# Side-chain swaps in a nanobody against Rab-34

The target is Ras-related protein Rab-34, a small GTPase of the family that regulates membrane traffic. The site is a mostly helical surface, with adjoining loops and a little strand, that mixes charged, polar and hydrophobic side chains.

Target sequence: MNILAPVRRDRVLAELPQCLKKEAALHVRKDFHPRVTCACQEHRTGTVGFKISKVIVVGDLSVGKTCLINRFCKDTFDKNYKATIGVDFEMERFEVLGVPFSLQLWDTAGQERFKCIASTYYRGAQAIIIVFNLNDVASLEHTKQWLTDALKENDPSNVLLFLVGSKKDLSTPAQYSLMEKDALKVAQEIKAEYWAVSSLTGENVREFFFRVAALTFEANVLADVEKSGARHIADVVRINSDDKNLYLTASKKKATCCP

Starting nanobody (VHH): QVQLVESGGGLVQAGGSLRLSCAASGSIDSILLAGWYRQAPGKQRELVATIYIDGETEYADSVKGRFTISRDNAKNTVYLQMNSLKPEDTAVYYCRHYVFVGYRVKEYWGQGTQVTVSS

Predicted starting complex, target first:
Amino acid sequence: MNILAPVRRDRVLAELPQCLKKEAALHVRKDFHPRVTCACQEHRTGTVGFKISKVIVVGDLSVGKTCLINRFCKDTFDKNYKATIGVDFEMERFEVLGVPFSLQLWDTAGQERFKCIASTYYRGAQAIIIVFNLNDVASLEHTKQWLTDALKENDPSNVLLFLVGSKKDLSTPAQYSLMEKDALKVAQEIKAEYWAVSSLTGENVREFFFRVAALTFEANVLADVEKSGARHIADVVRINSDDKNLYLTASKKKATCCP
Amino acid sequence: QVQLVESGGGLVQAGGSLRLSCAASGSIDSILLAGWYRQAPGKQRELVATIYIDGETEYADSVKGRFTISRDNAKNTVYLQMNSLKPEDTAVYYCRHYVFVGYRVKEYWGQGTQVTVSS
Repeated sequence: MNILAPVRRDRVLAELPQCLKKEAALHVRKDFHPRVTCACQEHRTGTVGFKISKVIVVGDLSVGKTCLINRFCKDTFDKNYKATIGVDFEMERFEVLGVPFSLQLWDTAGQERFKCIASTYYRGAQAIIIVFNLNDVASLEHTKQWLTDALKENDPSNVLLFLVGSKKDLSTPAQYSLMEKDALKVAQEIKAEYWAVSSLTGENVREFFFRVAALTFEANVLADVEKSGARHIADVVRINSDDKNLYLTASKKKATCCP
Repeated sequence: QVQLVESGGGLVQAGGSLRLSCAASGSIDSILLAGWYRQAPGKQRELVATIYIDGETEYADSVKGRFTISRDNAKNTVYLQMNSLKPEDTAVYYCRHYVFVGYRVKEYWGQGTQVTVSS
């Protein structure tokens, strides 16, 4: 099958979803980076080249990683997509700033019995979601170990970090407030964006994954733009014979494209 | 601006010990992971030891059991204790850290410190 189902209307993102807590957020900007917006405006069609972000989901066995993924992916047109590929991930399709985008969610469930998780699950991750149980302090304490394991197979400079407290529905407001203080400290130490969710009720689940999708999309596009900016080879070749054209091209680029 | 400053290198007899330090100066929030590399004359730079945010360590086979990497998060300083030194350990030793500067992870290298092990 070479035709994918339509993107769900709620998965069309034109604005940057907000963080849950400013105290532990990757950033608090309300808009996509101007260079991302600019680059997306230059795309003519949504049918040319999907952008994909690989996201790995890690954490202790009992924290509900699979339930979290399933709660988000449960009612998409692509429910059977995994079966046709024969691999251990879920694909969620988005349209971000008019550009087709896929969030590839890798669940490590079922790998724990081998005492290590296969390197293919970790490699190429653009984001790491570390899940802990809001009602299990030990699962929060294991966060740095999970981060270490994931980083052995990835360039630390290229990975976005999220710390997600699961099973929020099981906490009283007072219990949650105490755990939140500890979780925010951990999130700040590892520079992860903090979220608290409930897979049972759905609280914050959509908002979280929309935030992940938007931020990984932005990082992906920025990497492409920086690569193109660092490789002005076409402009440099012209400028090896015509230095004025490099300067004029840069000026026209400023006039037609935000920095 | 972040700078990594190595210290503790020098001349030592075979079988001796040295302790290298790598202090991070400037405005950093924390060290995500840190490592020591070395480069002997005429050779490529090689990884010697790594310490991760959870304290897990990894070592090159050539130094296991003789070298110990450690970190002091309060001082943003990483150490390499080198025991039972051999002439083949002679090299320039560099620290390399991935550090948080805000919510960005950035890689920094020190300028290097010479370790010379005489027979």

All structures and binding outcomes here were computed, and none was measured. Residues are numbered sequentially along each chain, without an antibody numbering scheme. Each trial was compared with the parent, meaning the best design up to that point.

## Trial 1: D54E

Computed binding went down with D54E in CDR2. The binder's D54 had rested against target K144, Q145 and T148, with a hydrogen bond to T148. Glutamate kept only the K144 contact, which the neighboring binder residue I53 lost. Since the charge was unchanged, the extra methylene probably put the carboxylate out of register with T148. The swap was dropped.

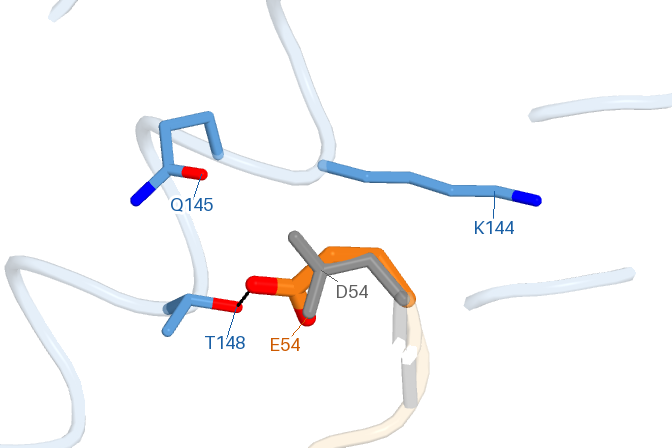
D54E near target K144, Q145 and T148, with the old binder laid onto the new pose, the old side chain gray, the new one orange and target residues blue. Here and below, any dashes link polar atoms that lie close in one sampled model; the discussion ignores those that don't recur across predictions.

## Trial 2: Y98T

The CDR3 swap Y98T was predicted to be severely damaging and was discarded. Tyrosine had lain against target P156, whereas the threonine variant could not be placed reliably. Aromatic rings stack well on proline, and threonine was probably too short to substitute.

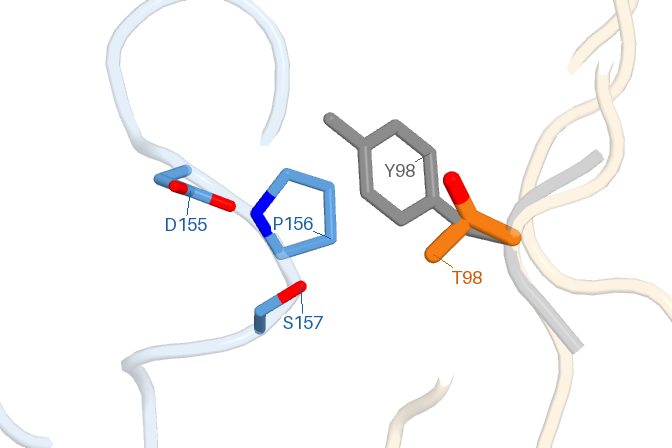
Y98T laid onto the parent's pose, near target D155, P156 and S157.

## Trial 3: E58Q+V105W

Together, E58Q in CDR2 and V105W in CDR3 were computed to be favorable. Glutamine gave up the salt bridge to target K152 and only grazed that residue. Valine had touched target P156 and S157, while the larger tryptophan spanned P156 and K191.

Elsewhere, binder S30 gained a hydrogen bond to the backbone of target E189, and binder L32 and Y98 reached P156 and D155, respectively. Binder F100 and Y103 lost some packing. Broader coverage by tryptophan may have helped, but neither swap was tested alone. The double variant became the parent.

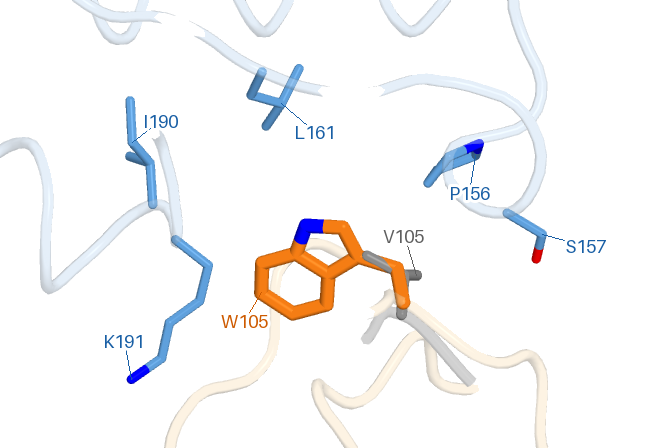
V105W among target P156, S157, L161, I190 and K191.

## Trial 4: Y52H

Computed binding fell sharply with Y52H in CDR2. Tyrosine had covered target T148, L151 and K152, but histidine yielded no dependable model of the complex. Its smaller, more polar ring may have been a poor match for the leucine and the lysine's hydrocarbon stem. Y52 stayed.

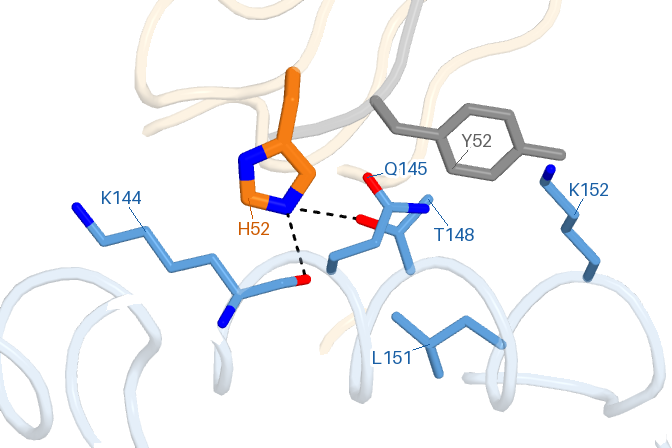
Y52H beside target K144, Q145, T148, L151 and K152.

## Trial 5: W105Y

W105Y was predicted to be advantageous. Tyrosine preserved the packing on target P156 and K191 and added a hydrogen bond to the backbone of I190, while binder Y98 gained contact with S157. A ring tipped with a hydroxyl apparently suited this spot by offering both a flat surface and a polar anchor. Y105 was carried forward.

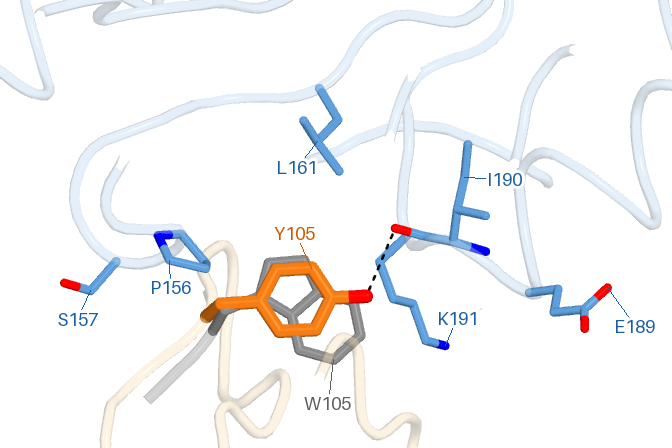
W105Y with target P156, S157, L161, E189, I190 and K191.

## Trial 6: S30N+L33I

The CDR1 pair S30N+L33I was computed to be unfavorable. Asparagine kept serine's hydrogen bond to the target E189 backbone but lost its contact with K191. Isoleucine touched target L151 and P156 just as leucine had, and binder Y98 slipped away from S157. Looser packing was a plausible cause, though the effect could not be assigned to either swap. Neither was kept.

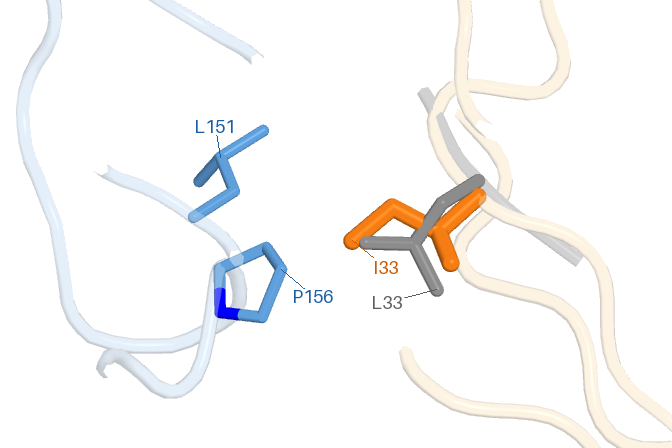
L33I against target L151 and P156.

## Trial 7: F100Q

F100Q in CDR3 sent computed binding steeply down. Phenylalanine had leaned on target K191, and with glutamine the binder's position became uncertain. A flexible amide probably could not replace a flat, nonpolar face against the lysine chain. The parent was retained.

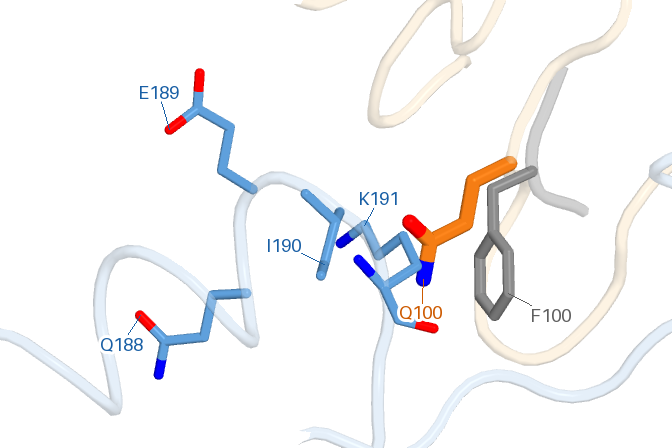
F100Q laid onto the parent's pose, near target Q188, E189, I190 and K191.

## Trial 8: D54M

D54M was predicted to be damaging and was set aside. Methionine touched target K144 and E189, giving up Q145 and the hydrogen bond to T148. Binder S30 lost its backbone hydrogen bond, Y98 and Y105 lost some packing, and binder E107 came close to the like-charged target D155. As with glutamate, a polar anchor had gone without replacement, which may explain both results.

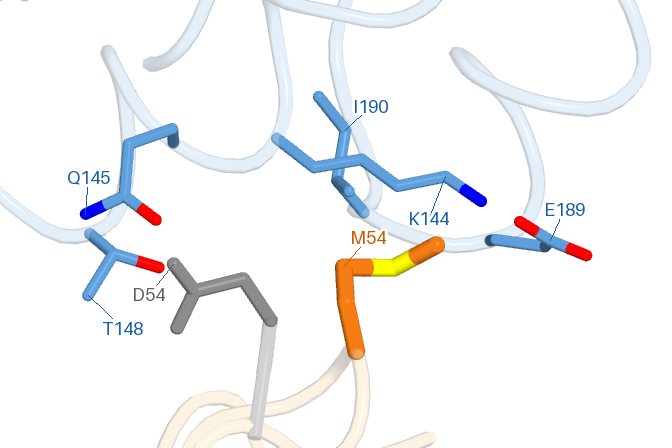
D54M among target K144, Q145, T148, E189 and I190.

## Trial 9: D29E

The CDR1 swap D29E was predicted to be tolerated, leaving binding about the same. Aspartate had only brushed target K191 in this parent, and the longer glutamate formed a salt bridge with it. Exposed ion pairs often contribute little because water competes for both charges, which may have applied here. D29 remained.

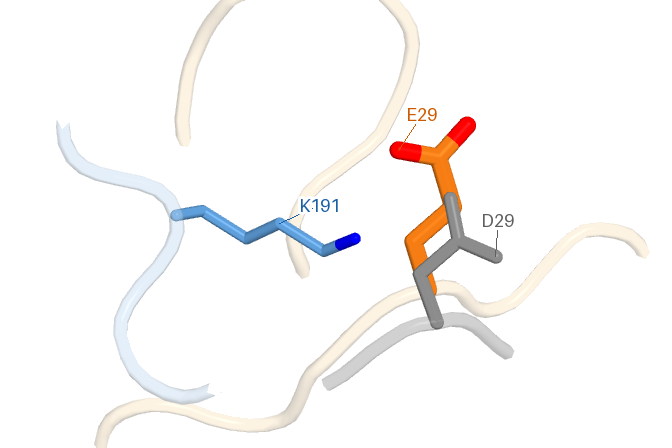
D29E next to target K191.

## Trial 10: D54Y

Computed binding went up with D54Y. Tyrosine left target Q145 and T148, packed against K144, E189 and I190, and hydrogen-bonded to E189. Methionine had also reached E189, but without such a bond. The likely advantage was a rigid ring that extended the packing while supplying a new polar anchor. This variant became the parent.

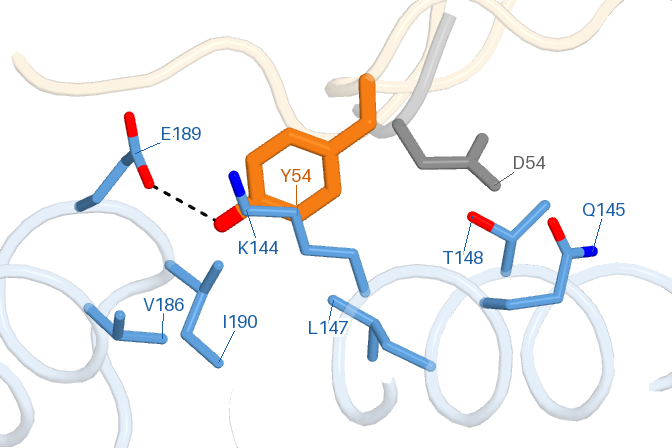
D54Y surrounded by target K144, Q145, L147, T148, V186, E189 and I190.

## Trial 11: Y103K

Y103K in CDR3 was computed to be strongly unfavorable and was rejected. Tyrosine had only skimmed target L26 and L222, yet the lysine variant had no trustworthy placement. Such slight contacts did not explain the result; the ring may have supported the loop's shape.

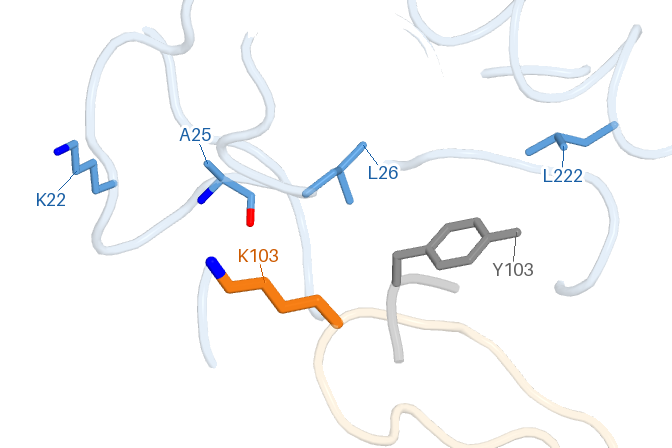
Y103K laid onto the parent's pose, near target K22, A25, L26 and L222.

## Trial 12: Y105T

A large drop in computed binding followed Y105T. Threonine still touched target P156 but lost K191 and the hydrogen bond to the I190 backbone. Binder S30 also lost its hold on E189 and K191, although F100 and Y103 gained packing on I190 and L26, respectively. Threonine has a hydroxyl too, but apparently lacked the reach to use it here. Y105 was kept.

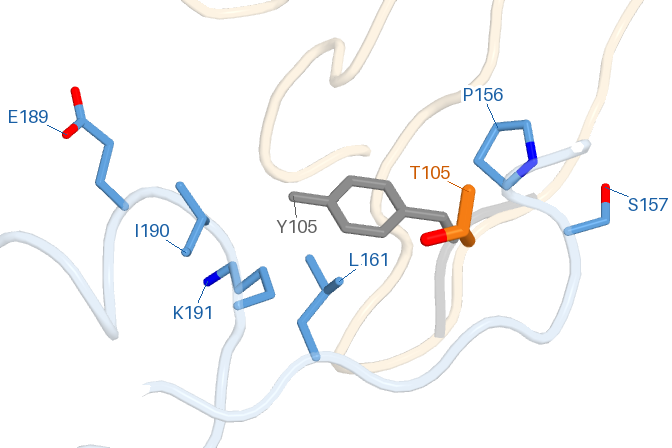
Y105T with target P156, S157, L161, E189, I190 and K191.

## Trial 13: F100L

F100L was predicted to be highly damaging. With leucine replacing the ring that lay on target K191, no convincing complex emerged. Taken with F100Q, this suggested that hydrophobicity alone was insufficient and that the ring's size or flatness mattered. F100 stayed.

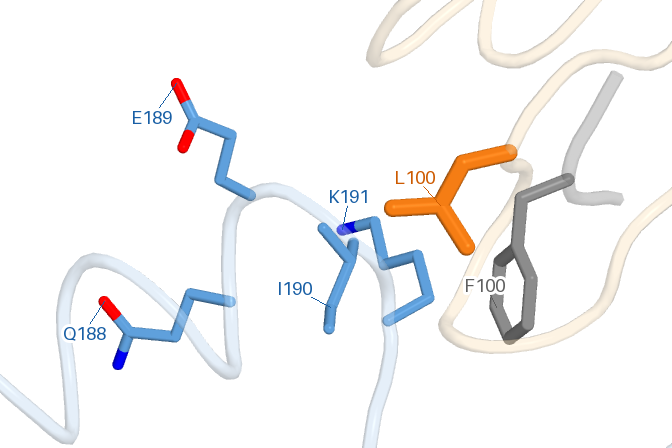
F100L laid onto the parent's pose, near target Q188, E189, I190 and K191.

## Trial 14: Y52N+Y105D

Computed binding dropped heavily with Y52N+Y105D, and the pair was discarded. Binder Y52 had covered target T148, L151 and K152, while Y105 had bridged P156 and K191 and bonded to the I190 backbone. With small polar residues at both positions, the pose was unresolved. Earlier single swaps suggested that either loss could have hurt, but this trial did not separate them.

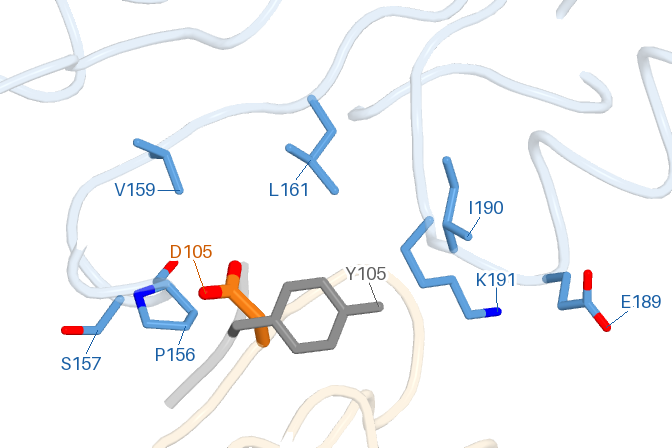
Y105D laid onto the parent's pose, near target P156, S157, V159, L161, E189, I190 and K191.

## Trial 15: R104Q

R104Q in CDR3 was computed to be very unfavorable. Arginine had hydrogen-bonded to the backbone of target S157, and the glutamine variant could not be docked with confidence. Glutamine can also donate hydrogen bonds, so arginine's length or charge may have been what counted. R104 was retained.

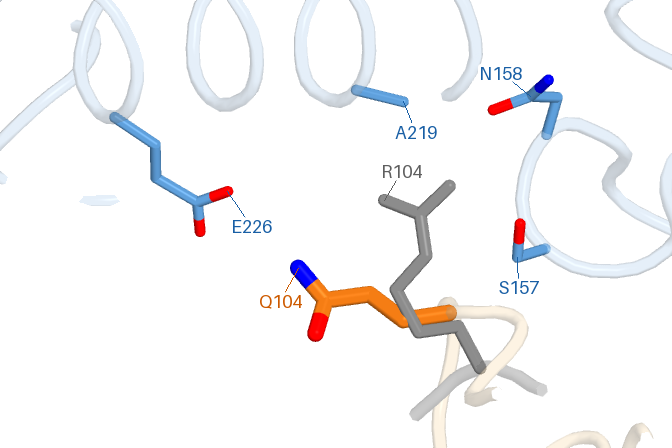
R104Q laid onto the parent's pose, near target S157, N158, A219 and E226.

## The resulting design

The best design came from trial 10 and differed from the start by D54Y+E58Q+V105Y. Its predicted binding was far better than the starting design's, and its interface was modelled with confidence.

Final sequence: QVQLVESGGGLVQAGGSLRLSCAASGSIDSILLAGWYRQAPGKQRELVATIYIYGETQYADSVKGRFTISRDNAKNTVYLQMNSLKPEDTAVYYCRHYVFVGYRYKEYWGQGTQVTVSS

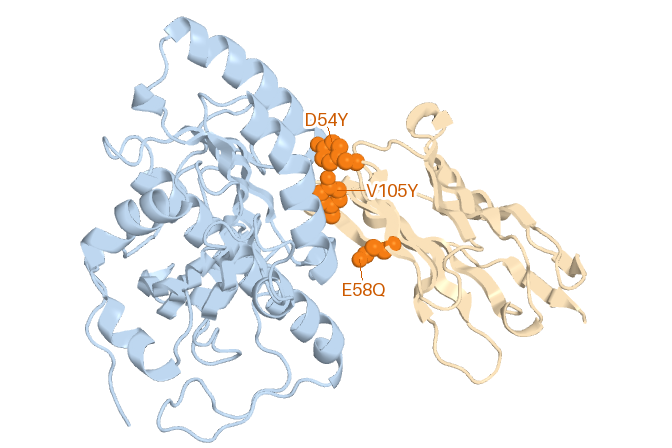
The final complex, with the target pale blue, the binder pale orange and the side chains that differ from the start as orange spheres.

## What this target wants from a binder

The predictions favor aromatic side chains across the interface: binder Y52 over target T148, L151 and K152, Y98 on P156, and F100 against K191. At binder positions 54 and 105, they favor tyrosine, which both packs and hydrogen-bonds, to target E189 and the I190 backbone respectively.

They also favor keeping binder R104 beside the target S157 backbone, Y103 despite its sparse contacts and, less certainly, the S30 and L33 pair. Position 29 accepts either acidic residue, and Q58 is supported only as part of a double swap.

The changes to avoid, according to the predictions, are trading these aromatic rings for smaller or more flexible side chains, shortening and neutralizing R104, and removing the hydrogen bond at position 54 without supplying another.